# Designing a minibinder against a DUF3850 domain-containing protein

The target was a DUF3850 domain-containing protein from Flavobacteriales.

Target sequence: MRVHELKVKQPFYDDLYFQKKSFEVRLNDRNYKKGDILHLKEFPKENFEKQTGLFREVIYILEGGEYGIKKDYVVLGLKKIEIK

Starting binder: MTKEELEKIFSGNSEGMLKVNMELAKKLGAPVLFPDTDDPERLEELRKANPDWKVVSRKDLVDFAAKVLA

Folding the sequences together gives this model.
């Protein structure tokens, strides 16, 4: 399990926070895999590094090259992290 | 965990923040939300949106975590 810190601008940050949006489209510069965790932080924002942000689990990966999505990009399907 | 250790984690350690959040949730038996705000109206909005979650303000988070994980 890896944790990827990512910058998210408004309104997409709030849309993720309130679960109106459950995906991310990103340049695949991180070699994302299912089970990885995204630490999503609002950007720009004062004290960016200290943000608690959002944690989301990658549960689906659509690689680019189809549906008009550029080849170097991925669509990451996201879910809230569950506790037991 | 000491308050000093927690202050370092919440200064930018993503993996540390995740681990602390999960350990708190285990000890409390409920998910924990640490919004980056002290605004009472925003906190109330989040509590209403997440009724089964423990919502802890930015200013209280280190003391809360230190107490629970003591």
């Amino acid at each position: 399990m890896r944790v990827h810190e990512l910058k998210v601008k408004q309104p997409f940050y709030d849309d993720l926070y309130f679960q109106k949006k459950s995906f991310e489209v990103r340049l695949n510069d991180r070699n994302y895999k299912k089970g990885d965790i995204l630490h999503l932080k609002e950007f720009p924002k004062e004290n960016f590094e200290k943000q608690t942000g959002l944690f989301r689990e990658v549960i689906y990966i659509l690689e680019g090259g189809e549906y008009g999505i550029k080849k170097d990009y991925v669509v990451l399907g996201l879910k809230k992290i569950e506790i037991k | 965990m000491t308050k000093e250790e927690l202050e370092k984690i919440f200064s930018g350690n993503s993996e540390g923040m995740l681990k602390v959040n999960m350990e708190l949730a285990k000890k409390l038996g409920a998910p924990v939300l640490f919004p980056d705000t002290d605004d009472p109206e925003r906190l109330e909005e989040l509590r209403k949106a997440n009724p089964d979650w423990k919502v802890v303000s930015r200013k209280d988070l280190v003391d809360f975590a230190a107490k629970v994980l003591a």

Every structure and binding outcome here was computed, not measured.

## Around the target's Y17 and T52

The first variant was P35Q/R58K. The binder's loop residue P35 grazed the target's Y17 and T52, while R58, in helix 4, hydrogen-bonded to the backbone of target K50. The pair was predicted to harm binding. Q35 gained a hydrogen bond to Y17, but K58 only brushed K50. Lysine may have been a poor substitute for arginine's longer reach, though neither mutation was tested alone.

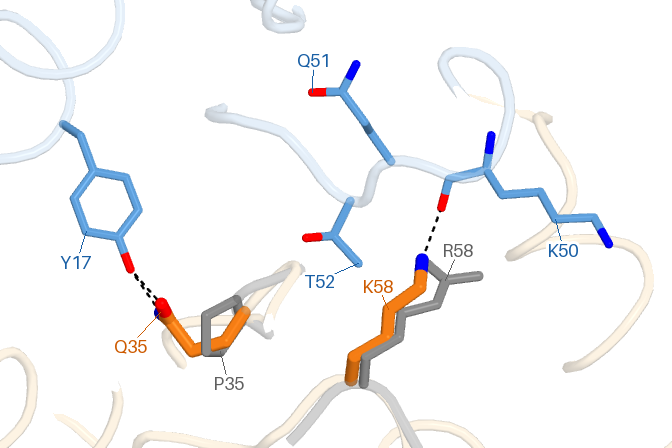
R58K and P35Q near target Y17, K50, Q51 and T52, with old side chains gray, new ones orange and target residues blue. Here and below, any dashes link polar atoms that lie close in one sampled model; the description keeps to bonds found in a majority of the models.

L33G/L46A trimmed two binder leucines: L33, in a loop, rested on target Y17, and L46, in helix 3, on Y17 and F18. This variant seemed, in the model, to bind about as strongly as the template, still the starting design. G33 lost its contact and A46 kept only Y17, suggesting that neither leucine's bulk was essential.

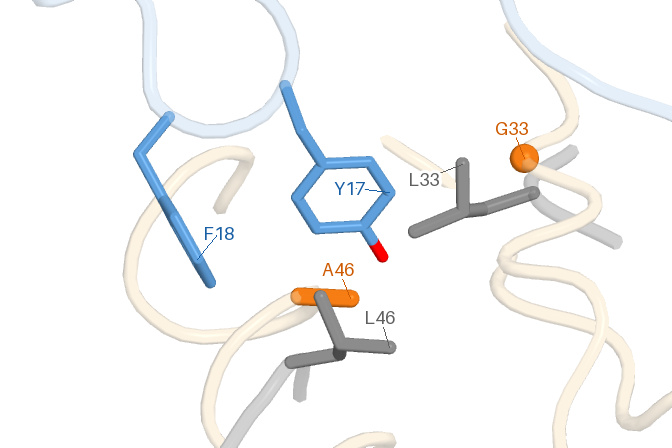
L46A and L33G beside target Y17 and F18.

K48E reversed the charge of a helix 3 residue with no lasting target contact. Once it was introduced, the predicted interaction persisted unaltered. The glutamate also stayed clear of the target, which probably explains the indifference.

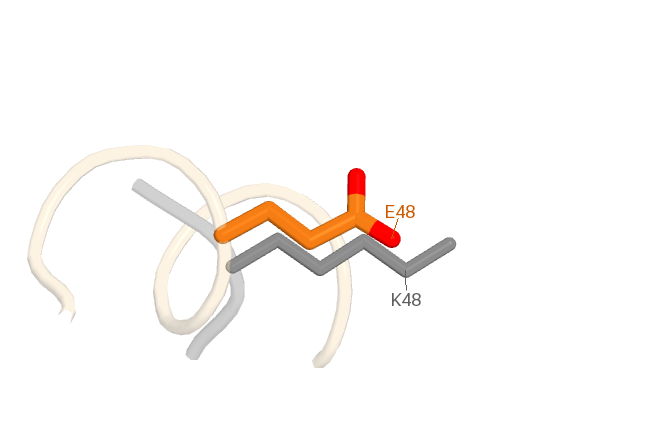
K48E, with no target residue near enough to draw.

S14Y/P35M/D36R altered P35 and two hydrogen-bonding residues. The binder's S14, in helix 2, bonded to target E5 and H39. Its loop residue D36 lay against target Q51 and T52, bonding to T52 and to the backbone there and at G53. For this variant, expected binding was far weaker than the template's. No reliable bound arrangement emerged. Bulky replacements may have crowded out short polar contacts, but the blame could not be divided.

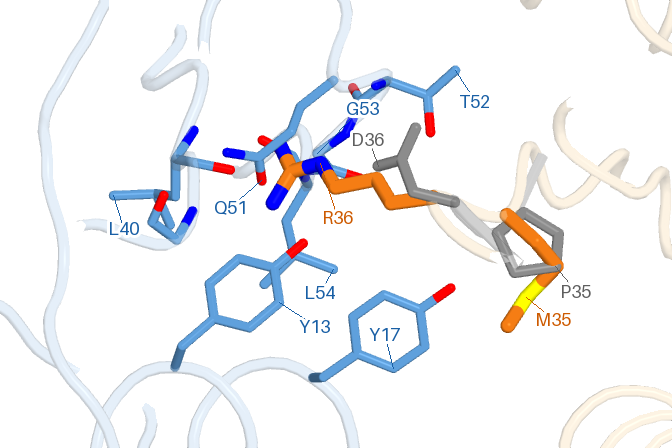
D36R and P35M laid onto the earlier design's pose, near target Y17, Q51, T52 and G53.

F34H changed a binder loop residue that packed against target T52 and made a backbone hydrogen bond with it. Predicted affinity was lower than the template's. Histidine kept both contacts, although the binder's M17 left target Q51 and its A49 left target F18. A more polar ring may have seated the loop less well.

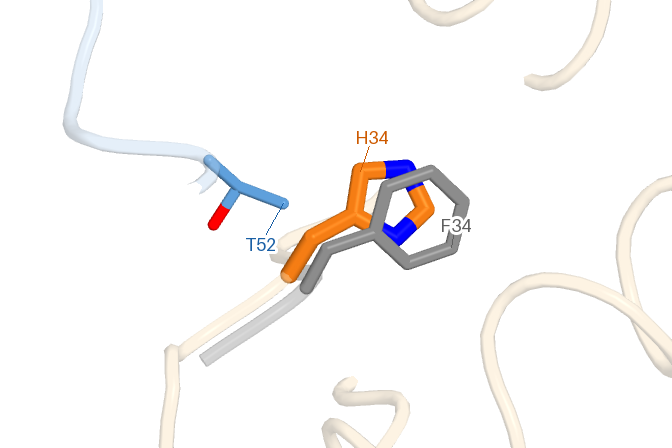
F34H beside target T52.

## The target's F18, K50 and K80

L46T/W53Q replaced the binder leucine on target Y17 and F18, and a loop tryptophan resting on target K80. I'd call it a predicted winner for binding, and it became the template. T46 kept Y17 and Q53 kept K80. Elsewhere, the binder's F10, S11 and N21 picked up target K50, E49 and F55, respectively, while its R42 lost a salt bridge to target D14. The gain may have come from this resettling, with neither mutation separately creditable.

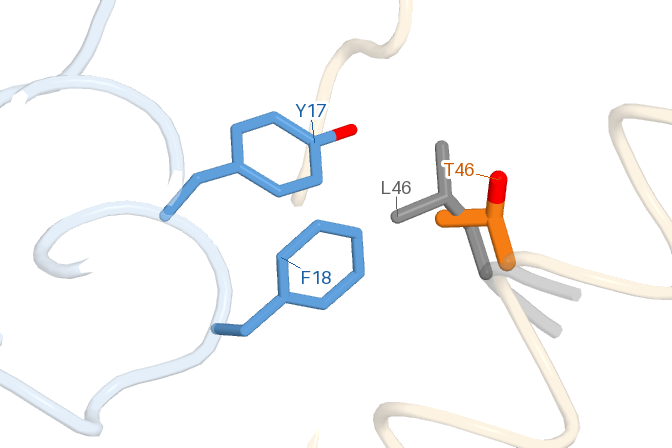
L46T beside target Y17 and F18.

Q53F then replaced the new glutamine against target K80. For binding, it was computed to be beneficial, and it was carried forward. Phenylalanine also lay on K80, plausibly offering a better surface for the lysine's hydrocarbon stem. The binder's R42 regained its salt bridge, while the recent contacts of F10, S11 and N21 lapsed.

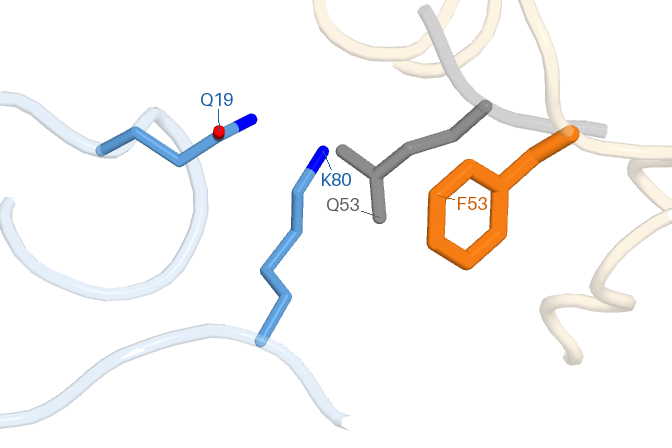
Q53F near target Q19 and K80.

S11T/F53I changed that phenylalanine along with the binder's S11, a loop residue now just brushing target E49 and K50. The modelled variant seemed to bind less strongly than the template. T11 packed on K50, but I53 scarcely reached K80, and the binder's N50 lost a hydrogen bond to that lysine. Loosening around K80 was a plausible cause.

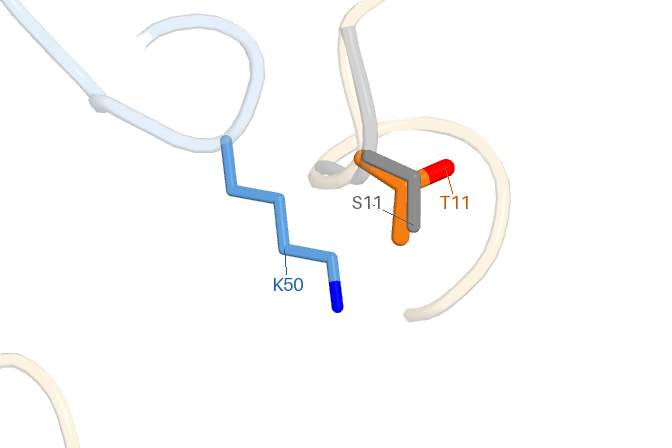
S11T beside target K50.

## The target's I83 and the loop around T52

P31Q replaced a binder loop proline that sat against target I83. With it in place, the predicted interaction was essentially unchanged. Glutamine also packed on I83, so either side chain apparently sufficed.

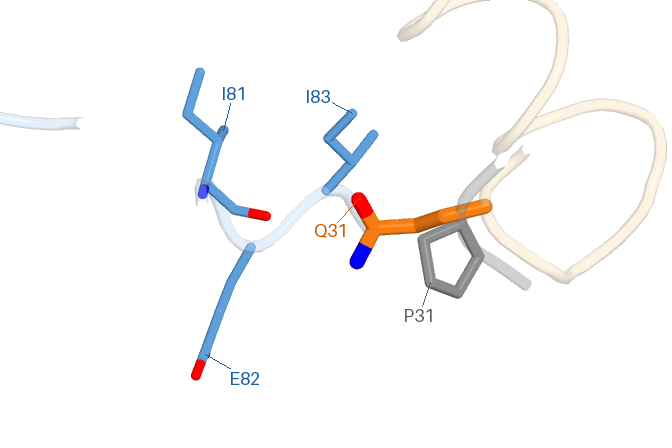
P31Q near target I81, E82 and I83.

E15I/A25M/P35Q changed the binder's E15 and A25, helix 2 residues against target V3 and I83, respectively, and the lightly touching P35. We'd expect much weaker binding than the template's. The complex could not be modelled with confidence, leaving no contacts to interpret. P35Q had now appeared in two losing variants, though never alone.

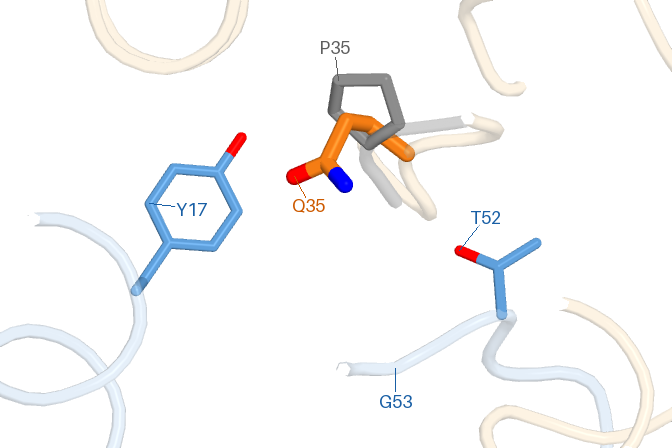
P35Q laid onto the earlier design's pose, near target Y17, T52 and G53.

S11E/D36N altered the binder's S11, at the fringe of target E49 and K50, and D36, bonded to target T52 and G53. Computed affinity was similar to the template's. E11 formed a salt bridge with K50, while N36 kept Q51 and a backbone hydrogen bond with T52 but lost G53. A gain may have offset a loss, or both may have mattered little.

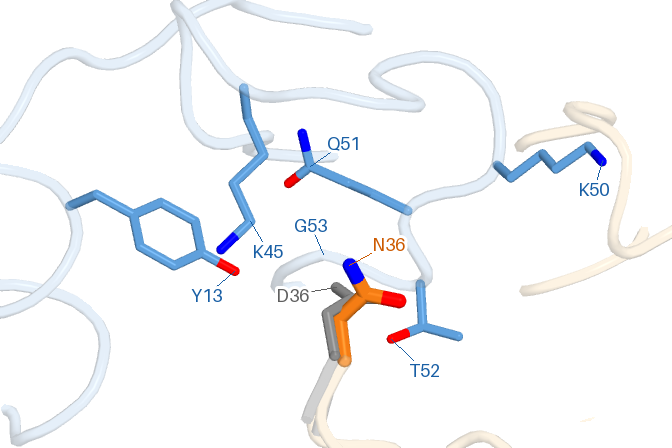
D36N near target K50, Q51, T52 and G53.

## The target's strands and neighboring loop

L18I/K26Q changed two helix 2 residues: L18, nestled against target I37 and F55, and K26, which grazed target K84. I'd call this a heavy predicted loser. Q26 made no lasting contact, whereas I18 kept both partners and added target V3. The contacts did not explain so large a drop. Isoleucine branches close to the backbone and may have fitted the helix or this hydrophobic patch poorly.

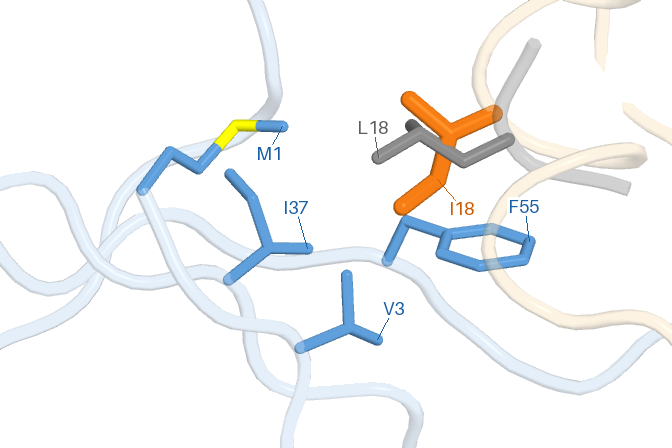
L18I among target M1, V3, I37 and F55.

F34V/P35S replaced the binder's ring on target T52 and the adjacent proline. For predicted binding, the pair was inconsequential. V34 still packed on T52, but its backbone hydrogen bond moved to target Y17, which S35 only skimmed. In this pairing, position 34 apparently needed no aromatic ring.

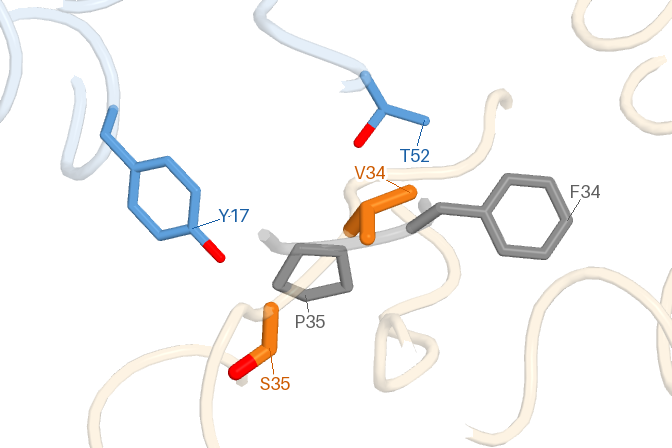
F34V and P35S near target Y17 and T52.

F34Y added a hydroxyl to the same ring on target T52. The variant seemed, by prediction, to bind far less strongly than the template. Y34 retained the packing and backbone bond, so its contacts offered little explanation. As with histidine, a polar group may have been unwelcome in this pose.

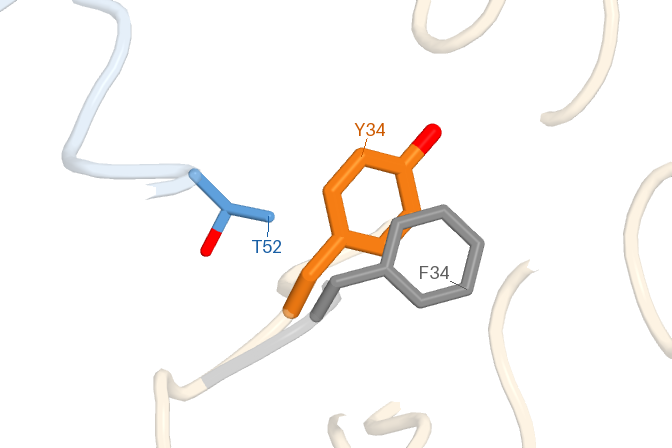
F34Y beside target T52.

S11L/L18I changed the binder's serine near target E49 and K50 and its leucine on target I37 and F55. Once they were introduced, the modelled interaction weakened sharply. L11 made only glancing contacts, I18 again added target V3, and the binder's F10 and D36 lost contacts with target T52. Two large losses sharing L18I cast suspicion on it without isolating it.

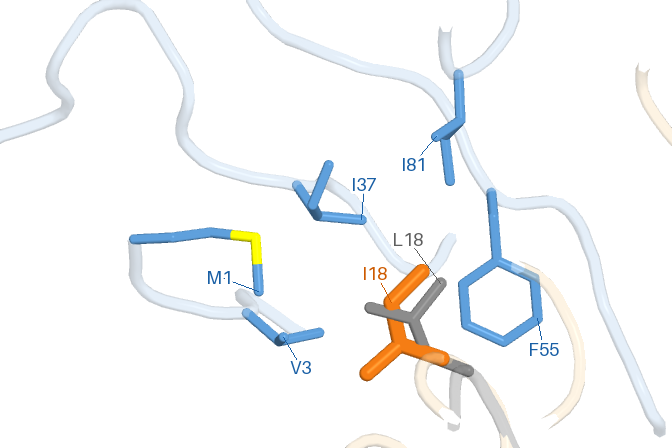
L18I surrounded by target M1, V3, I37, F55 and I81.

## From the target's I81 to T52 and H39

P31Q/V32P/F34Y changed three binder loop residues: P31 on target I83, V32 with no steady contact, and F34 on target T52. Expected binding was stronger than the template's, and this variant replaced it. The pose shifted. Q31 now packed on target K80, I81 and I83 and hydrogen-bonded to the I81 backbone. Y34 lost its backbone bond but lay on both T52 and target F55. Alone, P31Q had been neutral and F34Y very harmful, so P32, though making no steady contact, may have reshaped the loop to suit them.

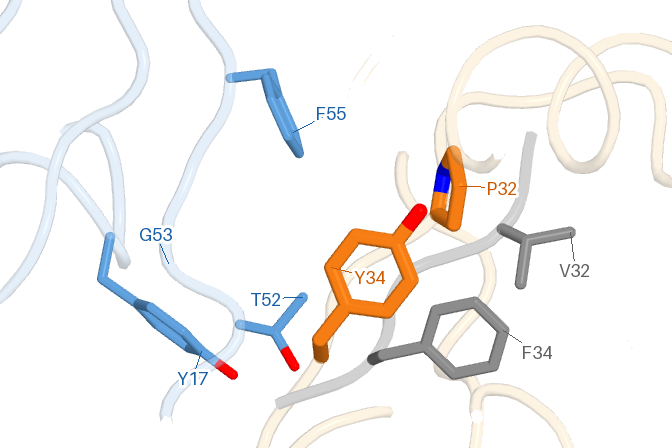
F34Y and V32P near target Y17, T52, G53 and F55.

Y34F/L61T changed the binder's tyrosine on target T52 and F55, and a helix 4 leucine also on T52. Predicted affinity stayed close to the template's. F34 kept only T52, T61 lost contact, and the binder's M17 returned to F55. Neither the hydroxyl nor that leucine appeared essential.

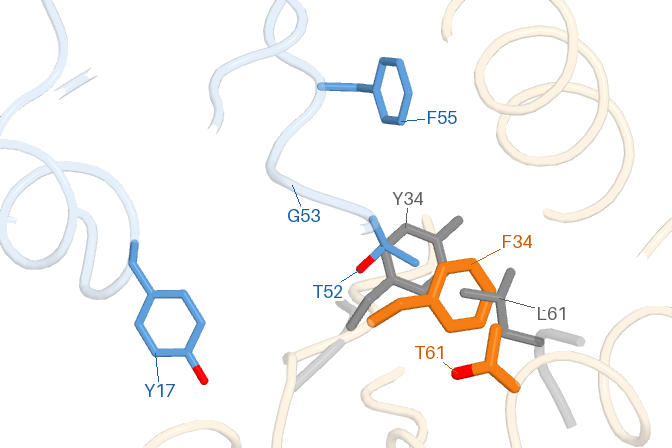
Y34F and L61T near target Y17, T52, G53 and F55.

S14R/E15Q/A30I replaced the binder's serine bonded to target E5 and H39, along with E15 and A30, which skimmed target V3 and I83, respectively. I'd call it a loser for predicted binding, by a wide margin. R14 formed a salt bridge with E5 but gave up H39, while Q15 and I30 remained marginal. The charge pair probably could not replace serine's close fit, although the other mutations may have contributed.

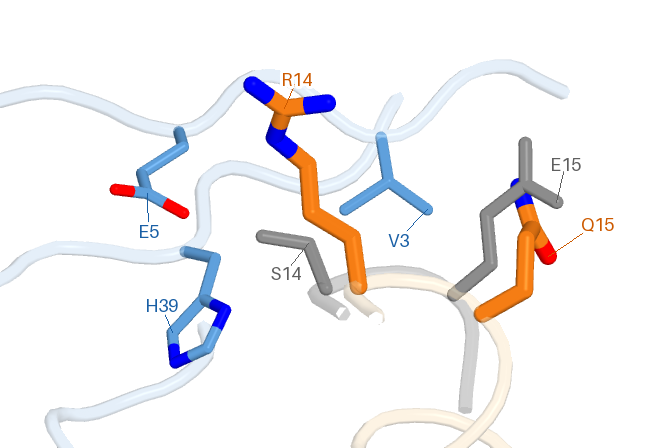
S14R and E15Q near target V3, E5 and H39.

## What this target wants from a binder

The best design carried P31Q/V32P/F34Y/L46T/W53F and was predicted to bind far better than the start.

Final binder: MTKEELEKIFSGNSEGMLKVNMELAKKLGAQPLYPDTDDPERLEETRKANPDFKVVSRKDLVDFAAKVLA

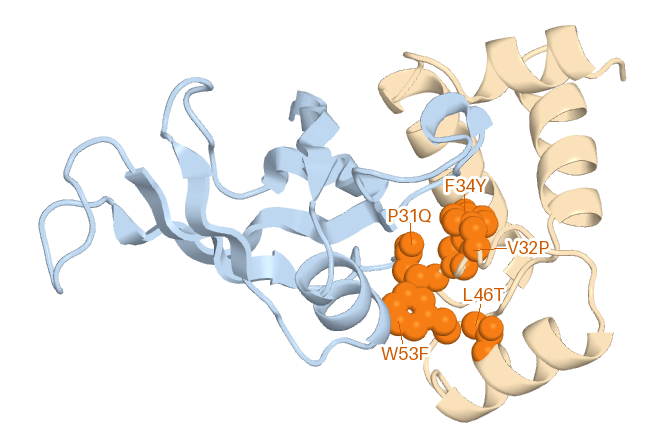
The final complex, with the target pale blue, the binder pale orange and side chains differing from the start as orange spheres.

The predictions favored a small hydrogen-bonding serine at binder position 14, facing target E5 and H39, and leucine at 18 on target V3, I37 and F55. At 53, they favored phenylalanine against target K80. They also favored Q31, P32 and Y34 as a set, spanning target I83, I81, F55 and T52, with phenylalanine acceptable at 34. The binder's D36 and R58 supplied hydrogen bonds to target T52 and K50, respectively, though asparagine at 36 was tolerated alongside S11E. Position 46 needed little bulk against target Y17, and 48 accepted either charge.

The predictions argued against a polar ring at 34 in the unmodified loop. Less certainly, since these mutations always had company, they disfavored bulky residues at 14, isoleucine at 18 or 53, and glutamine at 35. Several variants gained a hydrogen bond or salt bridge yet lost predicted affinity, so a new contact was no guarantee of a better fit.